Interviewer: How does a small helical binder grip a surface that mixes exposed hydrophobic side chains, glycine-rich loops and charged groups? That is the problem posed by this helix-turn-helix transcriptional regulator from Actinomycetes.

Target: MEQRPDNRADIRDFLASRRAKITPEEVGLPSGGRRRVPGLRREEVAVLAGVSTEWYTRLEKGHISGVSEEVVEAVARALRLNEEERTYLFDLARAARPAHRAPAPRARADDRGGR

Starting binder: GLSKEEAEEIYQKLLEEISKILSNSDPDKSSKEQFDAFVELAKKYGLDKAAEALEKVKDSENPFQKGAILLFQAVYDESQ

Designer: It has to cover the greasy parts while giving polar atoms partners. The starting binder approaches mainly with its first and fourth helices. All structures and outcomes here are computed, so each verdict reflects a predicted interface rather than a measurement.

Interviewer: Each mutant is compared with the parent, the best binder so far. What does Gln65Ile do?

Designer: The modelled interface deteriorates sharply. Gln65, in the fourth helix, rests against the target's Leu48. Isoleucine looks a natural partner for leucine, yet the mutant has no reliable docking position, so contacts cannot tell us why.

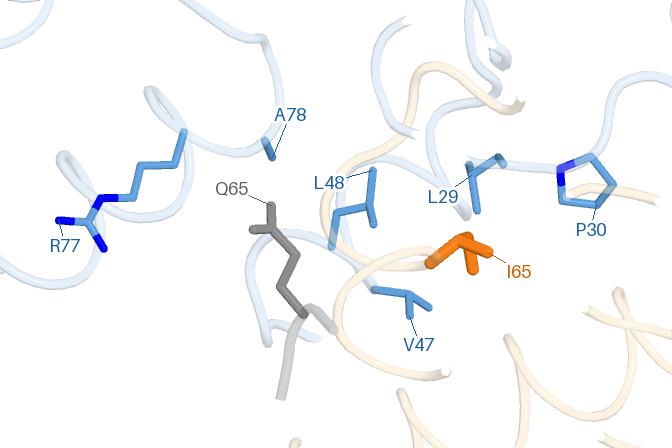
Gln65Ile overlaid on the parent's pose near target Leu48 and Arg77, with the old side chain gray, the new one orange and target residues blue. The close-ups each come from a single predicted structure, whose polar contacts are dashed; the description keeps to bonds found in a majority of the models.

Interviewer: And Ser19Tyr, in the first helix?

Designer: It ranks far worse. Serine hydrogen-bonds to the backbone of the target's Thr53, whereas tyrosine only leans on Ser52 and Thr53. The ring probably puts its hydroxyl too far out to keep that bond.

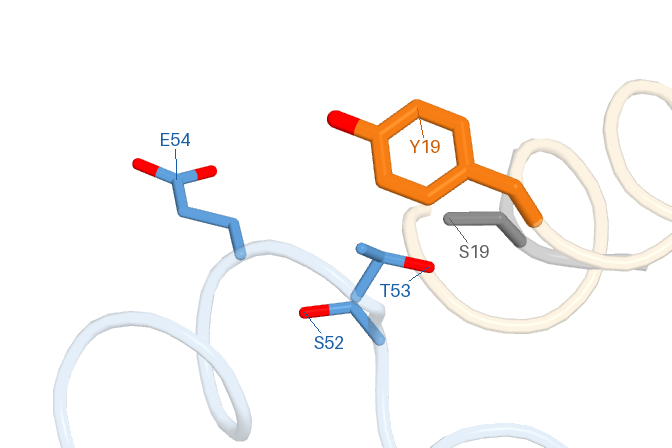
Ser19Tyr beside target Ser52, Thr53 and Glu54.

Interviewer: What about Leu22Met/Ala68Asn?

Designer: The pair is predicted to be very harmful. In the parent, Leu22 covers the target's Gly50 and Val51, and Ala68 grazes its Val47. The mutant cannot be placed with confidence. Asparagine may be too polar beside valine, but either replacement could be responsible.

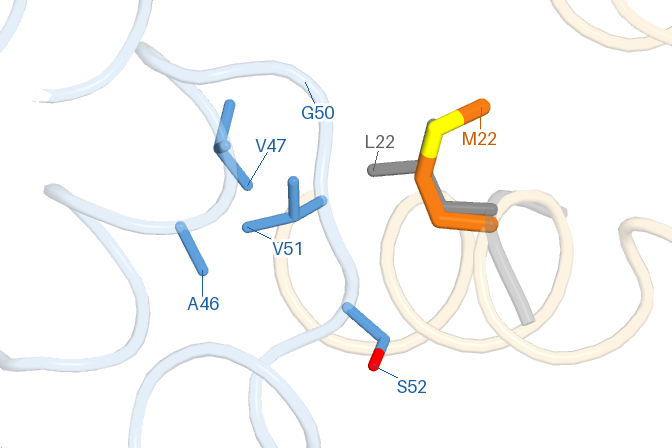
Leu22Met near target Val47, Gly50 and Val51.

Interviewer: How does Gln73His/Tyr76Trp fare?

Designer: It ranks about level with the parent. Histidine keeps glutamine's hydrogen bond to the target's Gly28 backbone and adds contact with Pro30. Tryptophan covers the target's Pro30 and Gly32, as tyrosine does, and reaches Gly33. Binder Glu8 also gains a salt bridge to target Arg41, but these additions bring no net benefit, so the parent stays.

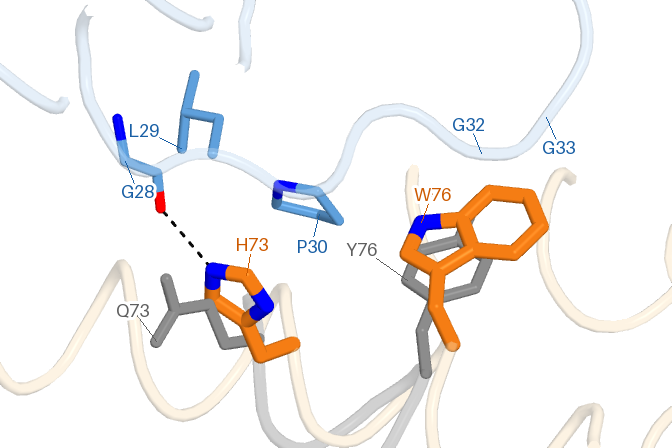
Gln73His/Tyr76Trp along the target loop from Gly28 to Gly33.

Interviewer: And Ser23Ala/Phe64Val?

Designer: This is predicted to be harmless, with no gain. Binder position 23 only brushes the target's Ser52 either way. Valine gives up Phe64's contact with target Gly50, which suggests that contact is dispensable here.

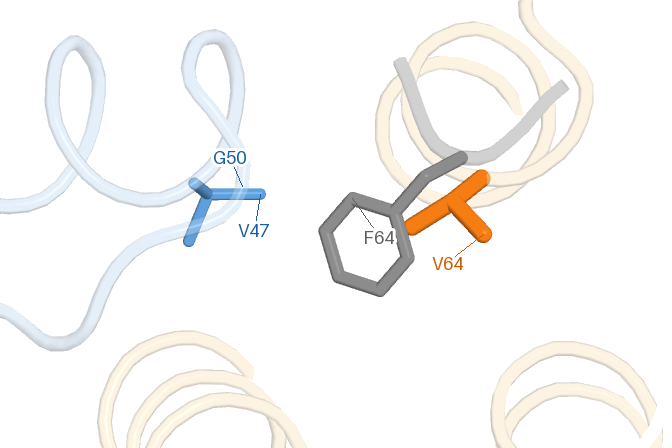
Phe64Val near target Val47 and Gly50.

Interviewer: What happens with Leu22Phe?

Designer: The modelled interface improves. Phenylalanine keeps leucine's contacts with the target's Gly50 and Val51 and extends to Ser52. Glycine leaves the backbone exposed, and a flat ring plausibly covers it better. This mutant becomes the parent.

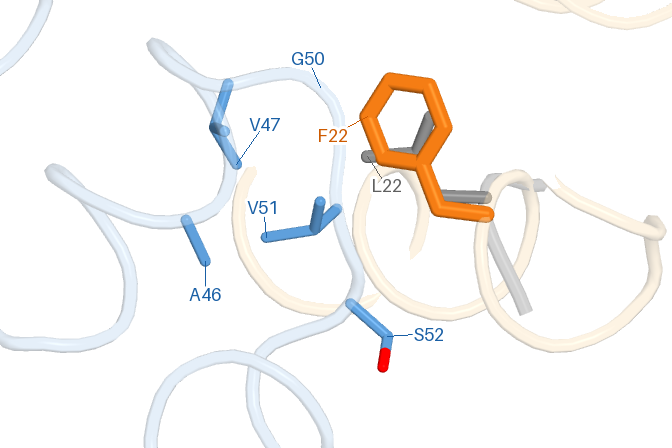
Leu22Phe against target Gly50, Val51 and Ser52.

Interviewer: Does the charge reversal Lys20Asp matter?

Designer: The ranking is essentially unchanged. Neither side chain makes lasting contact with the target, which probably explains the indifference. Lys20 stays.

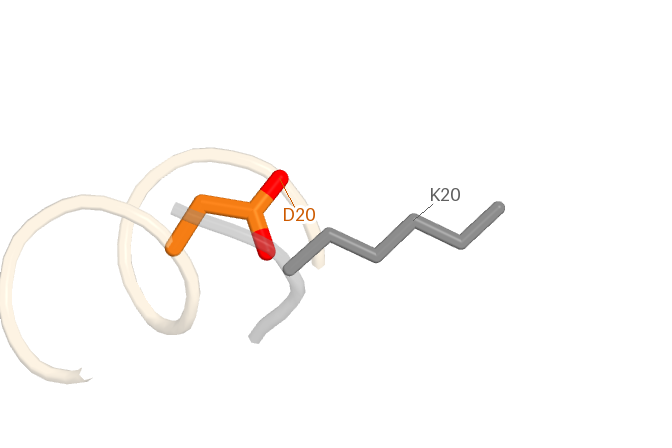
Lys20Asp, with no target residue close enough to draw.

Interviewer: What about Glu8His/Tyr11Gln?

Designer: That mutant is much less likely to bind, by the model. Tyr11 lies against the target's Pro30 and Glu44 and hydrogen-bonds to the latter, while glutamine keeps only Pro30. Position 8 trades a light touch on target Gly33 and Arg34 for contact with Gly32. Despite new contacts elsewhere, binder Gln12 and Ser19 lose their hydrogen bonds to target Arg41 and Thr53. Losing tyrosine is a plausible cause, though it is not isolated.

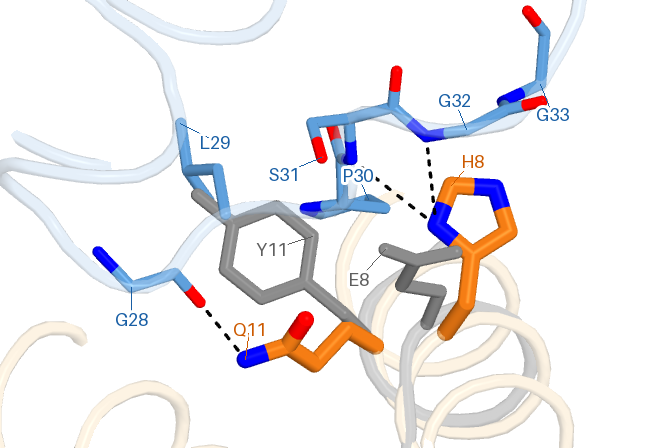
Glu8His/Tyr11Gln near target Pro30 and Gly32, with the old binder overlaid on the new pose.

Interviewer: And Glu8Asp/Gln73Arg?

Designer: It ranks better and becomes the parent. The contacts offer no explanation: aspartate skims the target's Gly33 and Arg34 as glutamate does, and arginine retains glutamine's hydrogen bond to the Gly28 backbone. Neither replacement can take the credit alone.

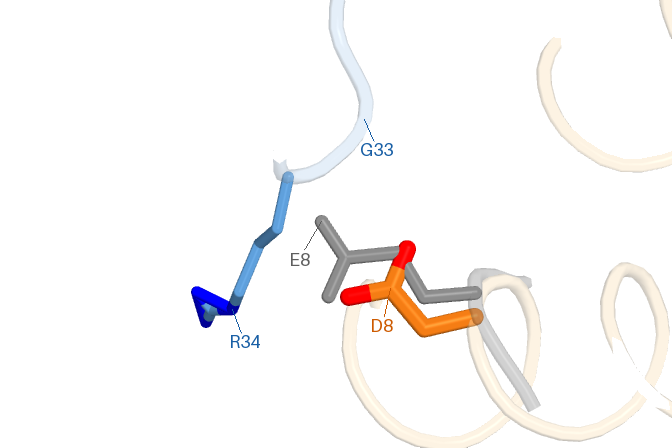
Glu8Asp beside target Gly33 and Arg34.

Interviewer: What does Gln34Lys/Gln65Ile give?

Designer: It is predicted to destabilize the complex severely. In the parent, Gln34 sits in the second helix without a lasting target contact, and Gln65 touches the target's Leu48. No trustworthy pose emerges for the mutant, echoing Gln65Ile alone.

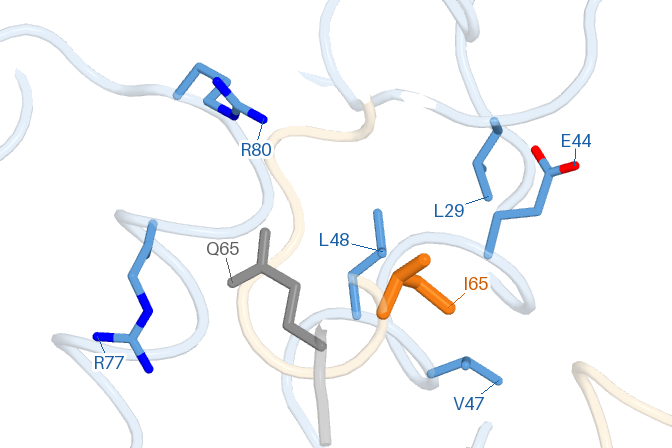
Gln65Ile overlaid on the parent's pose near target Leu48, Arg77 and Arg80.

Interviewer: And Lys4Arg/Gln65Ile?

Designer: It ranks worse. Arg4 loses lysine's faint contact with the target's Gly32. Isoleucine still meets target Leu48, but nearby binder Asn62 loses both its hydrogen bond and its packing with target Arg77. That edge of the interface appears to loosen.

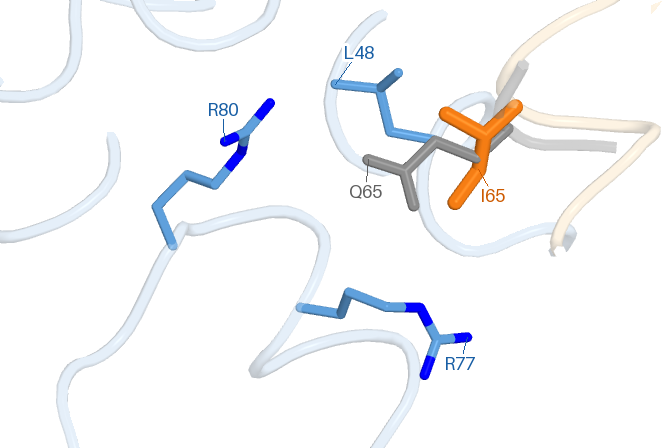
Gln65Ile beside target Leu48, Arg77 and Arg80.

Interviewer: What about Gln34Lys by itself?

Designer: It is predicted to be harmless, and the parent stays. Neither residue steadily engages the target. This points to Ile65 as the trouble in Gln34Lys/Gln65Ile.

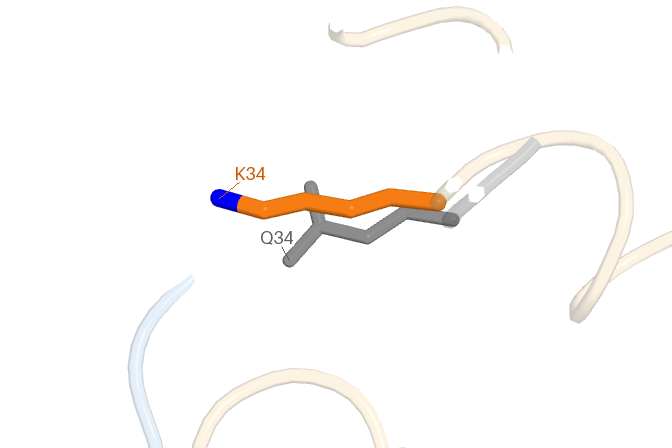
Gln34Lys, with no target residue within drawing range.

Interviewer: How does Asp8Thr/Tyr11Phe come out?

Designer: The modelled interface deteriorates greatly. Phenylalanine touches the target's Pro30 and Arg34 but lacks the hydroxyl that bonds to Glu44. Threonine only grazes Arg34, and the binder shifts position. Both mutants lacking Tyr11 lose the Glu44 bond, suggesting an anchor, although both also alter position 8.

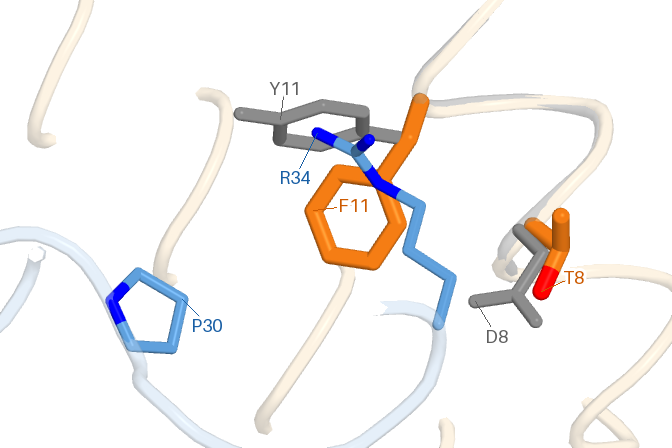
Asp8Thr/Tyr11Phe near target Pro30 and Arg34, with the old binder overlaid on the new pose.

Interviewer: And Gln12Asp/Ser19Asp?

Designer: The pair is predicted to stabilize the complex and is carried forward. Where Gln12 hydrogen-bonds to the target's Arg41, Asp12 forms a salt bridge, and it also touches Gly33 and bonds to the Arg34 backbone. Asp19 keeps serine's bond to the target's Thr53 backbone and adds one to its side chain. Binder Tyr11 also settles against target Gly32 and Gly33. Short carboxylates seem well matched to these hydrogen-bond donors, though their separate contributions are unknown.

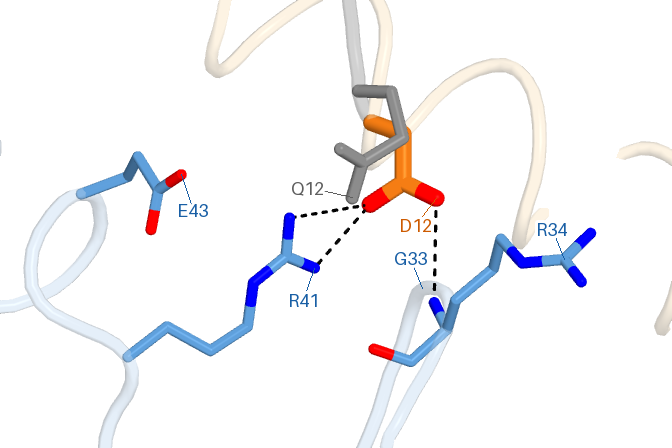
Gln12Asp among target Gly33, Arg34 and Arg41.

Interviewer: What does Lys4Arg/Gln65Ile do in this parent?

Designer: It ranks far worse. Here Gln65 touches the target's Leu48 and Arg77 and hydrogen-bonds to the Arg77 backbone, while isoleucine keeps only Leu48. Neighboring binder residues Phe64 and Ile69 lose contact with target Gly50 and Gly28, respectively. Arg4 bonds to the backbone of target Ser31, which lysine merely brushes, but that does not compensate.

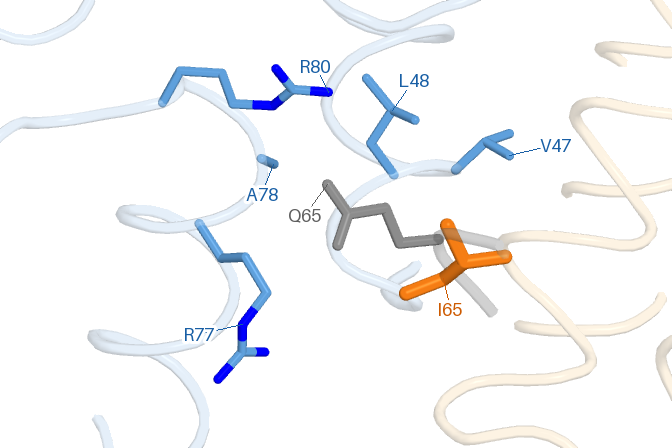
Gln65Ile near target Leu48, Arg77 and Ala78.

Interviewer: And Gln65Ile alone, on the same parent?

Designer: It is predicted to be harmful. Isoleucine again keeps the target's Leu48 and loses Arg77, and contacts rearrange around the target's Gly33 and Arg34. The lost hydrogen bond cannot be the whole story, since earlier parents lack it and also suffer. Perhaps a rigid, branched side chain fits this partly polar spot less well than flexible glutamine.

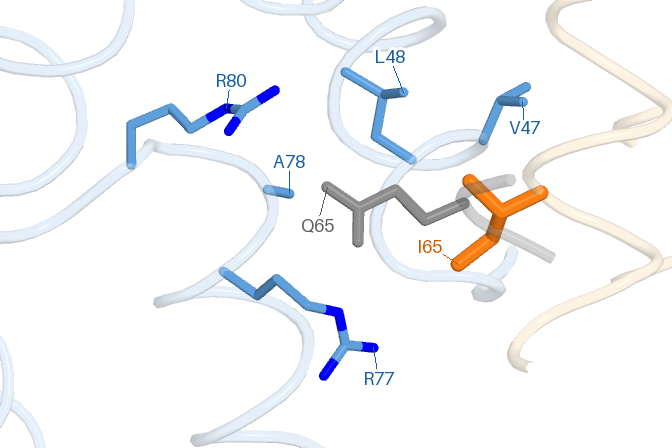
Gln65Ile facing target Val47, Leu48 and Arg77.

Interviewer: What about Asp19Ser/Gln65Ile?

Designer: By the model, it is far less likely to bind. The binder moves, leaving Ser19 against the target's Pro30 instead of bonded to Thr53, and Ile65 without a steady partner. Serine holds Thr53 in earlier parents, so the shift may reflect both ends of the interface weakening together.

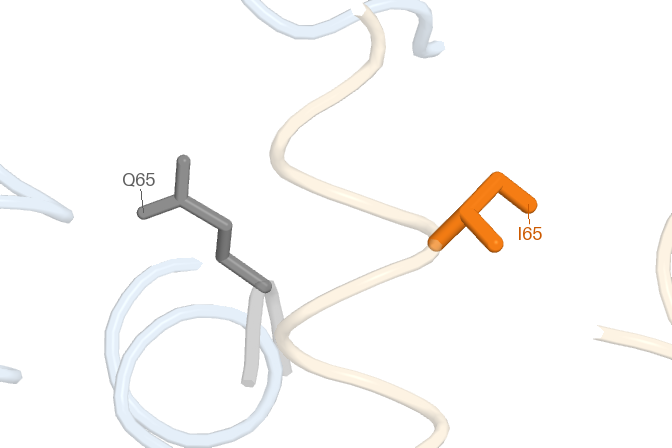
Gln65Ile with the old binder overlaid on the new pose and no target residue near enough to draw.

Interviewer: And Lys4Arg alone?

Designer: The modelled interface is about the same. Arginine turns lysine's light touch on the target's Ser31 into a backbone hydrogen bond, perhaps too exposed to water to matter. Lys4 stays, and Ile65 looks the main liability in their pairing.

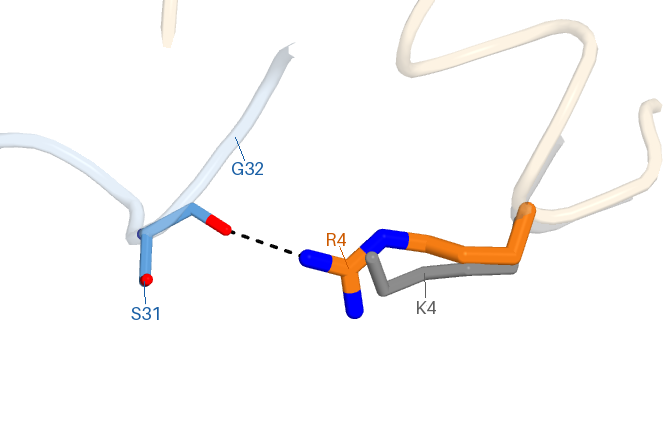
Lys4Arg beside target Ser31 and Gly32.

Interviewer: Which design comes out best overall?

Designer: The one carrying Glu8Asp/Gln12Asp/Ser19Asp/Leu22Phe/Gln73Arg. It ranks far better than the start, with a confidently predicted interface.

Final binder: GLSKEEADEIYDKLLEEIDKIFSNSDPDKSSKEQFDAFVELAKKYGLDKAAEALEKVKDSENPFQKGAILLFRAVYDESQ

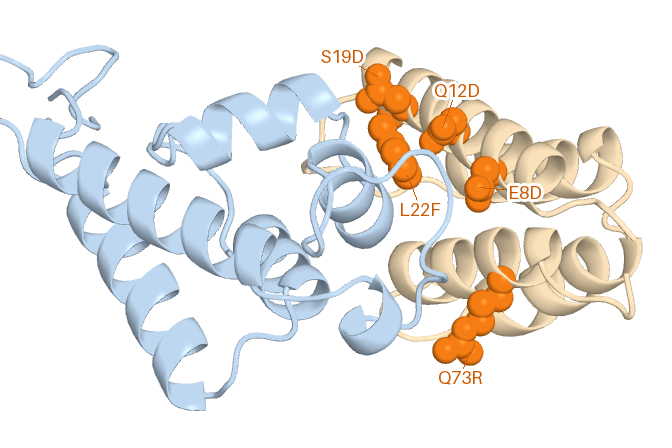
The final complex, with the target pale blue, the binder pale orange and side chains that differ from the start as orange spheres.

Interviewer: So what does this target want from a binder?

Designer: The predictions favor a hydrophobic center with well-placed polar partners around it. Binder Ile18, Phe22, Ile69 and Phe72 cover the patch around the target's Val47 and Leu48, with an aromatic ring preferred to leucine at 22. Tyr11 offers a ring to target Pro30 and a hydroxyl to Glu44. Aspartates at 12 and 19, favored as a pair, meet target Arg41 and Thr53. Gln65 bridges target Leu48 and Arg77. Asp8 and Arg73, also favored together, bond to the backbone of the target's glycine-rich loop, where Tyr76 or a similar large ring can lie.

The predictions argue against isoleucine at 65 and tyrosine at 19 and, less directly, against replacing Tyr11 or combining Met22 with Asn68. The replacements at binder positions 4, 20 and 34 offer little, and extra contacts alone do not ensure a better predicted interface.